User: The target is arsenite methyltransferase, or possibly one domain of it: MFGIRKKALRAMSPGEIKEAVKAKYSRVAKEPCAPFNFPVGRDFALKVGYPEEILNTLPSSMYESFTGANNPQALAELKEGETVLDLGCGAGLDIYFYAKALGCQGRAYGLDISEDMVKKARINMEQAEIKNVEIKCGHSDRLPFTDNFFDVVASNGIYNLSPDKEAVMQEVYRVLKPGGRTVFCEIVLKEKAPKELKKNIDDWFRCIGGALSEEEFFSLMQKAGFKNIAIISKVRNARTGHPLAVCANARAYKP

The starting nanobody, numbered sequentially rather than by an antibody scheme: QVQLQESGGGLVQAGGSLRLSCAASAADFSYYAMGWYRQAPGKERAAAAAAQPDGRTIAADSVKGRFTISRDNAKNTVYLQMNSLKPEDTAVYYCAALFFRYGGDEYWGQGTQVTVSS

Here is the predicted structure of the unmutated complex.
């Protein structure tokens, strides 16, 4: 740990990037009290608009590891009875809100690459008495679900952590029902990323090293087959301080 | 390049208090998340407390209510006030600085020994 030089990001394979992301976010699950170079926890959740009165009723383990890009709850426009995937569910803060909105006839699924996050999320759902949920450990670019399964796929800051965003978008498209939708909060850039953002893995963990321009992100979604692709709003990037970065709150449909 | 120097460690009886300091040689100290880790004999290094650039703090459950982290950006210094010390708090305590913006690195101090006698 001391004096060990980090491998340059451009020298890392996709598999090495995935392992580094898994390890970093497992630390967020296990040691939310550690210093991180990105925001984590309750104060950050409040900053991006999660309701304090509800957080006060939850076990601290539900929100202490929160590190999403924004609050996707209003974007989802969930209806009772729908089937929803929370892609990159972390310790389960977003999936808690989804499961409550879906009611007993609906069902929420969570997926995270970190087994420590998955374990924490399962305990959190049990403690909060949420019954209409299933949480799996897995990869976003190879989803363990069948075609046309979900009404909604939601995500909160996970695309920029993937070394293969095209594969992730293709998998999201595959598992959505025809007429289904994906909603997400993600860091995008006002223009193509400067080369200096590609230097080290720490910028990847900040969701800035893997960030795309708005146009690049739109193009990949279009290539995957999505229609009615809309940025609903853009807000100040709460995770980093990079002058090119904004948080896009977006929605797109599978025809 | 950031250098971190811990001080304030030593021998203390159970129930006592210590205040650790970590002085940082950083031009932009206010952009760093600062934290304290500890490593007890034969154990893995574990996070004890962190202070974000905006001054917000968090402590590990094992030390919550007993340890308080604070920072003084004017002095480029972070502190760990340790009260009601127990023998299990015996460890080497390390200061860490993590650049909260983009393009930065993580830095570690040399550590300071805290020994709590019964």
């Amino acid at each position: 740990m001391f004096g060990i030089r980090k491998k340059a990001l451009r020298a890392m394979s996709p598999g090495e990037i995935k392992e580094a992301v898994k390890a970093k976010y497992s630390r967020v699950a296990k040691e939310p009290c550690a210093p991180f170079n990105f925001p984590v926890g309750r104060d950050f959740a409040l900053k991006v608009g999660y309701p304090e009165e509800i957080l006060n009723t939850l076990p601290s383990s539900m929100y202490e590891s929160f590190t999403g890009a924004n609050n996707p709850q209003a974007l989802a426009e969930l209806k009772e009875g729908e089937t929803v995937l929370d892609l990159g569910c972390g310790a389960g803060l977003d999936i808690y809100f989804y499961a409550k909105a879906l009611g007993c006839q609906g069902r929420a699924y969570g997926l995270d690459i970190s087994e420590d996050m998955v374990k924490k999320a399962r305990i959190n759902m049990e403690q909060a008495e949420i019954k209409n949920v299933e949480i799996k450990c897995g990869h976003s670019d190879r989803l363990p679900f069948t075609d046309n399964f979900f009404d909604v796929v939601a995500s909160n800051g996970i695309y920029n952590l993937s070394p293969d965003k095209e594969a992730v978008m293709q998998e999201v498209y595959r598992v959505l029902k025809p007429g289904g939708r994906t909603v997400f909060c993600e860091i995008v850039l006002k223009e193509k990323a400067p080369k200096e953002l590609k230097k080290n893995i720490d910028d990847w963990f900040r969701c800035i090293g893997g960030a795309l321009s708005e146009e690049e992100f739109f193009s990949l979604m279009q290539k995957a087959g999505f229609k009615n692709i809309a940025i609903i709003s853009k807000v100040r990037n709460a995770r980093t301080g990079h002058p090119l970065a904004v948080c896009a709150n977006a929605r797109a449909y599978k025809p | 390049q950031v250098q971190l120097q811990e001080s304030g460690g030593g021998l203390v009886q159970a129930g006592g208090s210590l205040r650790l300091s970590c002085a940082a040689s950083a031009a932009d100290f206010s952009y760093y998340a600062m934290g304290w880790y500890r490593q007890a004999p034969g154990k893995e290094r574990a996070a004890a407390a962190a202070a974000q650039p905006d001054g917000r703090t968090i402590a590990a459950d094992s030390v919550k209510g007993r340890f308080t982290i604070s920072r003084d950006n004017a002095k480029n210094t972070v502190y760990l006030q340790m009260n009601s010390l127990k023998p299990e708090d015996t460890a080497v305590y390390y200061c860490a600085a993590l650049f909260f913006r983009y393009g930065g690195d993580e830095y570690w101090g040399q550590g300071t020994q805290v020994t709590v006698s019964s």

Where does it sit?

Model: Its framework and CDR2 lie along the target's E31–P39 loop, while CDR3 reaches N37, D203, R206 and the H242 loop. All structures and outcomes here are computed, so every statement about binding is a prediction.

User: The first step is F99Y in CDR3, where F99's backbone hydrogen-bonds to target R206. Is the target predicted to be bound less tightly?

Model: No, more tightly, so this becomes the working design. Y99 keeps that bond, and the contacts don't explain the gain.

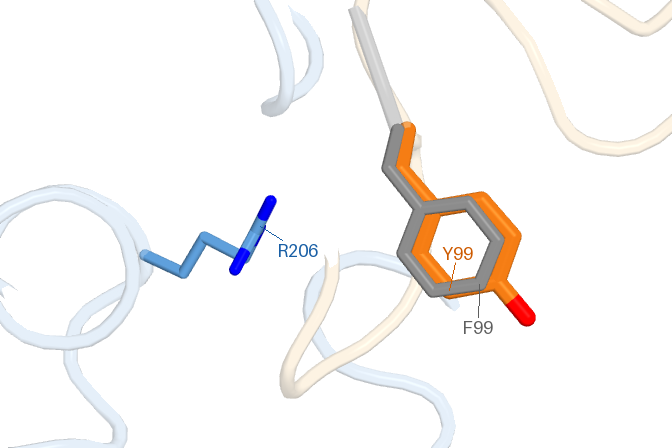
F99Y beside target R206, with the old side chain gray, the new one orange and target residues blue. These views use one predicted model apiece and draw its polar contacts as dashes; the discussion ignores those that don't recur across predictions.

User: CDR3's Y102 rests against target G241, H242 and P243. Is Y102A expected to bind more or less avidly than the working design?

Model: Less avidly, so Y102 stays. Alanine only grazes target L197, D203, R206 and H242, probably leaving bare the surface the ring covered.

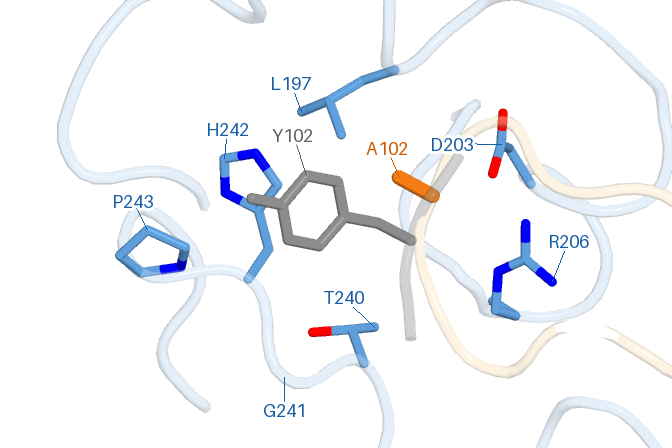
Y102A among target L197, G241, H242 and P243.

User: CDR2's I58 touches target C33, and CDR3's D105 hydrogen-bonds to target N200. Describe the change in predicted affinity from I58V+D105S.

Model: It rises, and both edits are kept. V58 still meets C33, while S105 just brushes target D202. Removing a negative charge near D202 may help, but neither edit is tested alone.

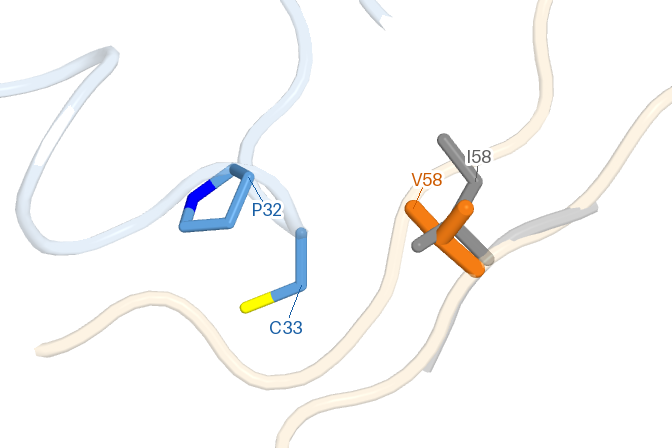
I58V near target P32 and C33.

User: In CDR3, G104's backbone hydrogen-bonds to target R206. Does G104F loosen predicted binding?

Model: Yes, greatly, and it is discarded. The variant has no reliable placement on the target. Perhaps there is no room for a ring, or the loop needs glycine's flexibility.

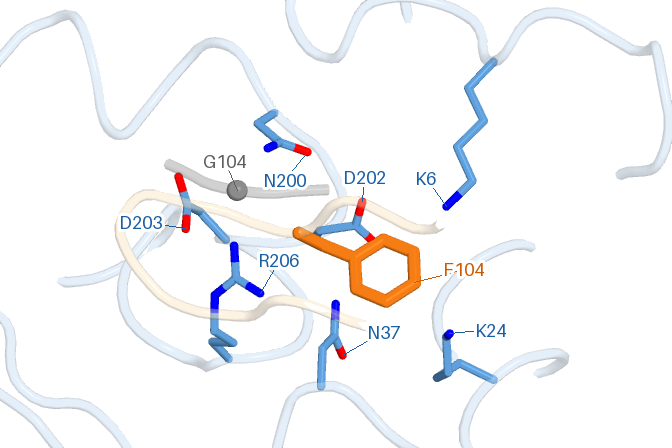
G104F overlaid on the earlier design's pose, near target D202, D203 and R206.

User: Y99 bonds to target R206 through its backbone. Is Y99W modelled as binding more or less avidly?

Model: About equally, so Y99 remains. Tryptophan preserves the bond, and binder A50 gains a backbone hydrogen bond with target C33. A larger ring seems tolerated without clear benefit.

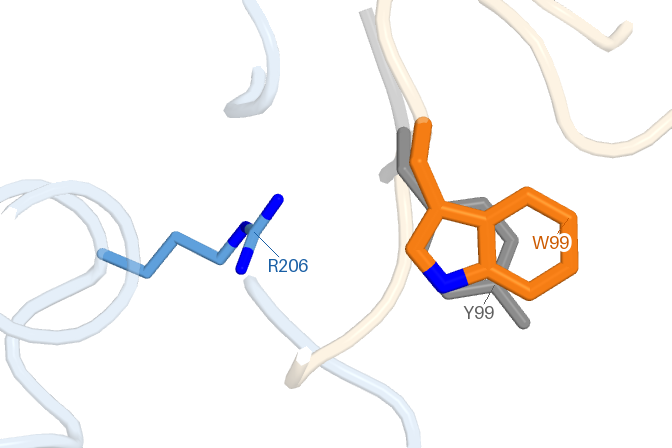
Y99W beside target R206.

User: CDR1's A33 lightly touches target P35 and F36. What does A33G do to predicted affinity?

Model: It falls sharply, so A33 stays. No convincing complex emerges. The methyl group may fill a small gap by P35, or glycine may make the binder too flexible here.

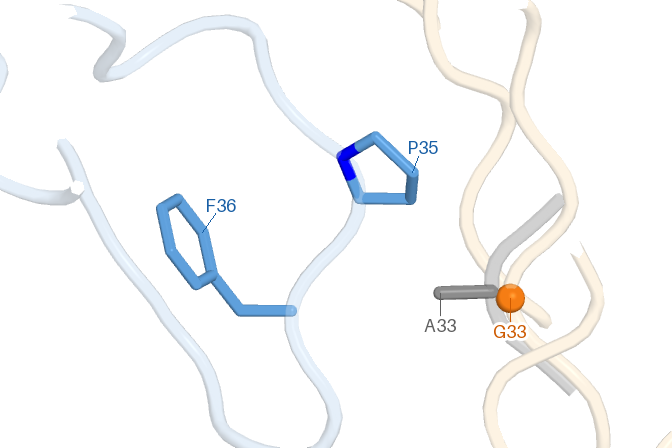
A33G near target P35 and F36.

User: CDR1's M34 grazes target P35, and G104 has its backbone bond to R206. Is the expected grip weaker after M34I+G104Y?

Model: Yes, much weaker, and neither is kept. The binder's placement becomes uncertain. The result resembles G104F, making the ring a plausible cause, but M34I's share is unknown.

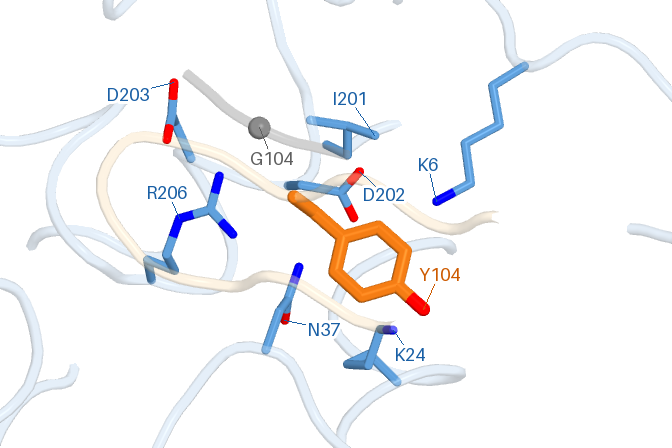
G104Y overlaid on the earlier design's pose, near target D202, D203 and R206.

User: CDR2's R56 forms a salt bridge with target D43 and a hydrogen bond to V40's backbone. Is R56F predicted to bind more or less avidly?

Model: About equally, and R56 is retained. F56 lies against D43 without those bonds, and binder E106 loses its salt bridge to target K6. New links may compensate: binder Q52 bonds to V40's backbone, and binder D54 pairs with target K47.

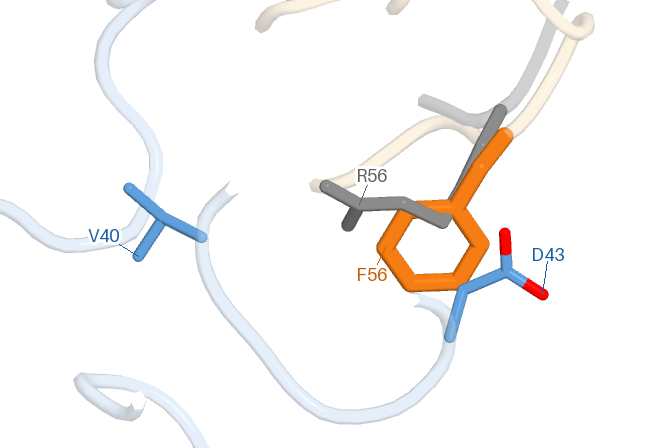
R56F beside target V40 and D43.

User: G104N replaces the glycine whose backbone bonds to target R206. How does computed affinity change?

Model: It falls, so glycine stays. N104 hydrogen-bonds to target N200 instead. Binder G103 gains a bond to R206 as R101 loses one, and S105 bonds to target N37. With every replacement tried faring worse, this loop probably depends on glycine's small size or flexibility.

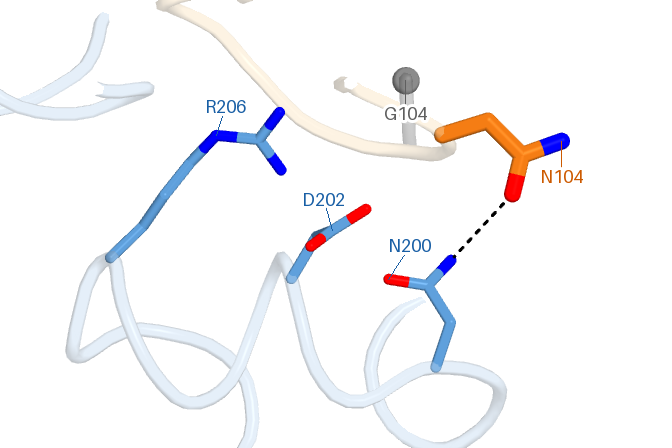
G104N near target N200, D202 and R206.

User: Y99H changes the tyrosine whose backbone holds target R206. Is predicted binding less tight?

Model: Yes, far less, so Y99 stays. H99 loses that bond and only skims target N37. Binder Y102 leaves target P243, G104 bonds to target D202, and E106 switches from target K6 to R27. The larger, more hydrophobic rings of F, Y and W may support CDR3's shape better.

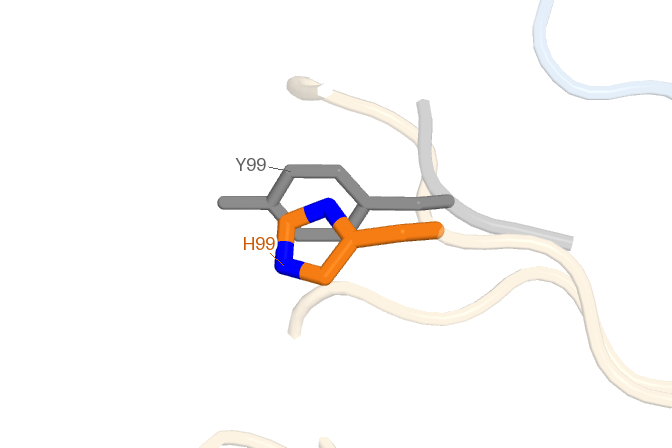
Y99H, with no target residue close enough to draw.

User: CDR2's Q52 makes only slight contact with target F36. Is Q52K expected to bind more or less avidly?

Model: More avidly, and it joins the working design. K52 forms a salt bridge with target D43 and a hydrogen bond to V40's backbone. A long, positive side chain likely suits this acidic spot.

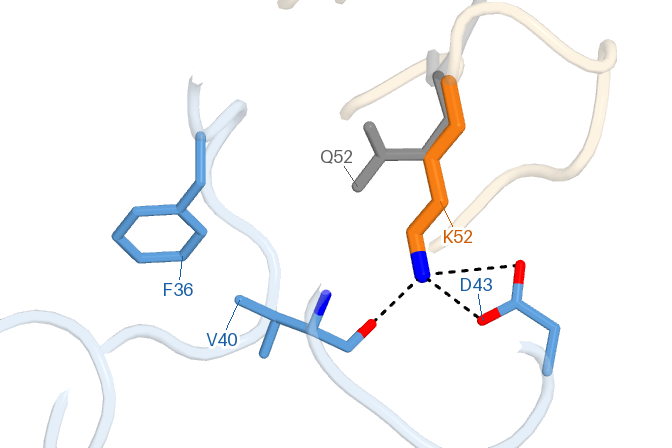
Q52K near target F36, V40 and D43.

User: K52 now holds target V40 and D43, while CDR2's D54 sits near the like-charged D43. Describe the predicted affinity after K52T+D54K.

Model: It drops steeply, and both are discarded. The complex can't be modelled with confidence. Threonine probably cannot replace lysine's reach and charge, though D54K could also be responsible.

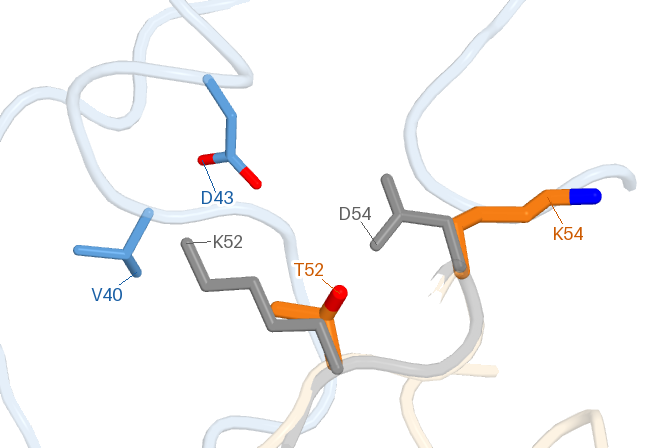
K52T+D54K overlaid on the earlier design's pose, near target V40 and D43.

User: Y102 currently covers target L197, G241, H242 and P243. Does Y102R weaken modelled binding?

Model: Yes, severely, so tyrosine stays. No dependable binding arrangement appears. Together with Y102A, this suggests the patch wants a broad ring, and nearby target R206 may also repel arginine.

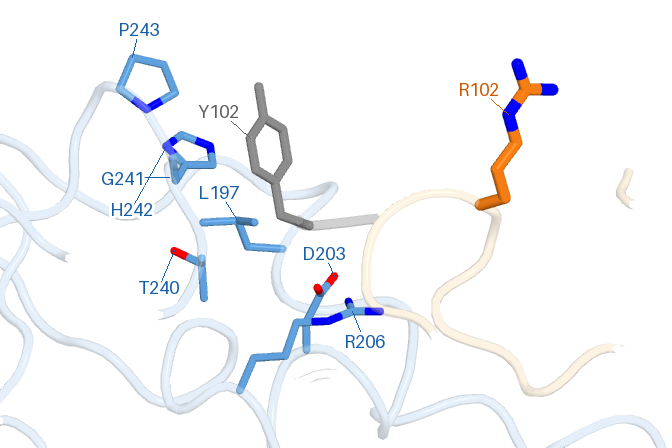
Y102R overlaid on the earlier design's pose, near target L197, R206, H242 and P243.

User: In CDR3, G103's backbone hydrogen-bonds to target D203. Is G103Q predicted to bind more or less avidly?

Model: Far less avidly, so G103 is retained. The variant finds no trustworthy fit. A side chain may crowd the target or disturb the bend that presents this backbone to D203.

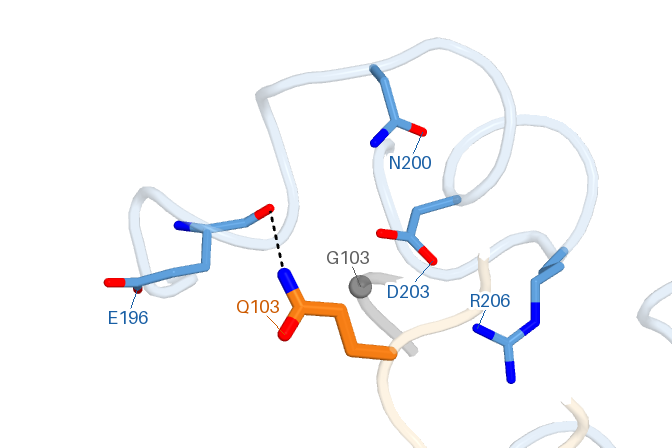
G103Q near target E196, N200, D203 and R206.

User: CDR3's L98 nestles against target P35, F36 and N37. What happens to predicted affinity with L98I?

Model: It rises, and the edit is kept. I98 touches the same residues, while backbone bonding to target R206 passes from binder Y99, R101 and G104 to F100. Isoleucine's branching near the backbone may settle the loop differently, but the contacts alone don't explain the gain.

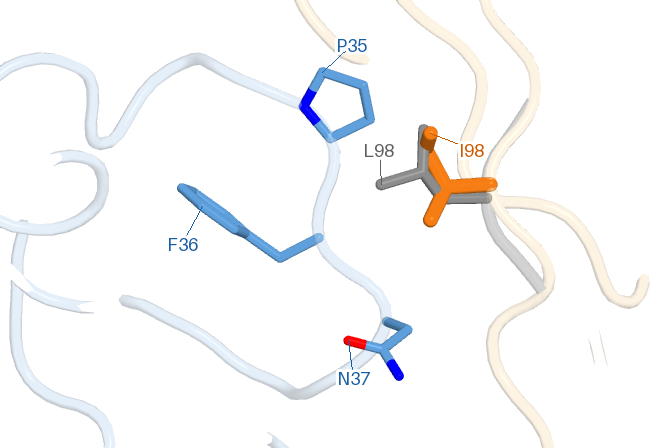
L98I against target P35, F36 and N37.

User: Which design comes out best overall?

Model: The one carrying Q52K+I58V+L98I+F99Y+D105S. It is predicted to bind far better than the start, with a confidently modelled interface: QVQLQESGGGLVQAGGSLRLSCAASAADFSYYAMGWYRQAPGKERAAAAAAKPDGRTVAADSVKGRFTISRDNAKNTVYLQMNSLKPEDTAVYYCAAIYFRYGGSEYWGQGTQVTVSS

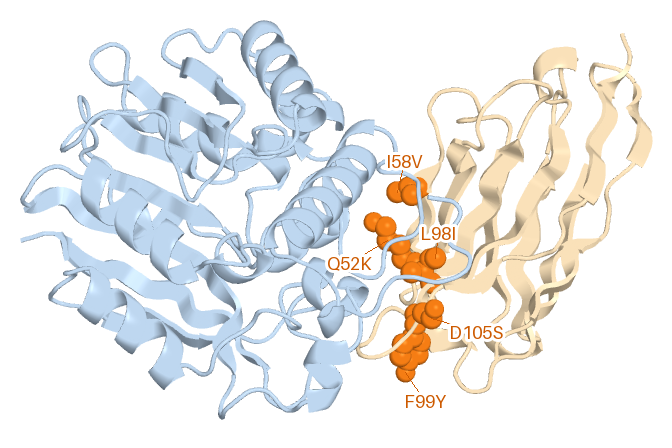
The final complex, with the target pale blue, the binder pale orange and changed side chains as orange spheres.

User: What does this target want from a binder?

Model: The predictions favor nonpolar cover for the target's C33–P39 stretch, supplied by binder A33, Y37, A47, A50, V58, I98 and F100. Framework R45 and W108 flank target F2, though neither is varied here.

Near target V40 and D43, they favor lysine at binder position 52. In the final model, K52 bonds to V40's backbone while R56 supplies the salt bridge to D43, although phenylalanine is tolerated at 56 in an earlier design.

In CDR3, they favor isoleucine over leucine at 98, a large aromatic at 99 and tyrosine at 102 against target L197, H242 and P243. Glycines at 103 and 104 suit a loop that meets target D203 and R206 through its backbone. Serine at 105 is favored alongside V58, with their separate contributions unknown.

The predictions argue against side chains at 103 or 104, glycine at 33, histidine at 99, alanine or arginine at 102, and the pair K52T+D54K.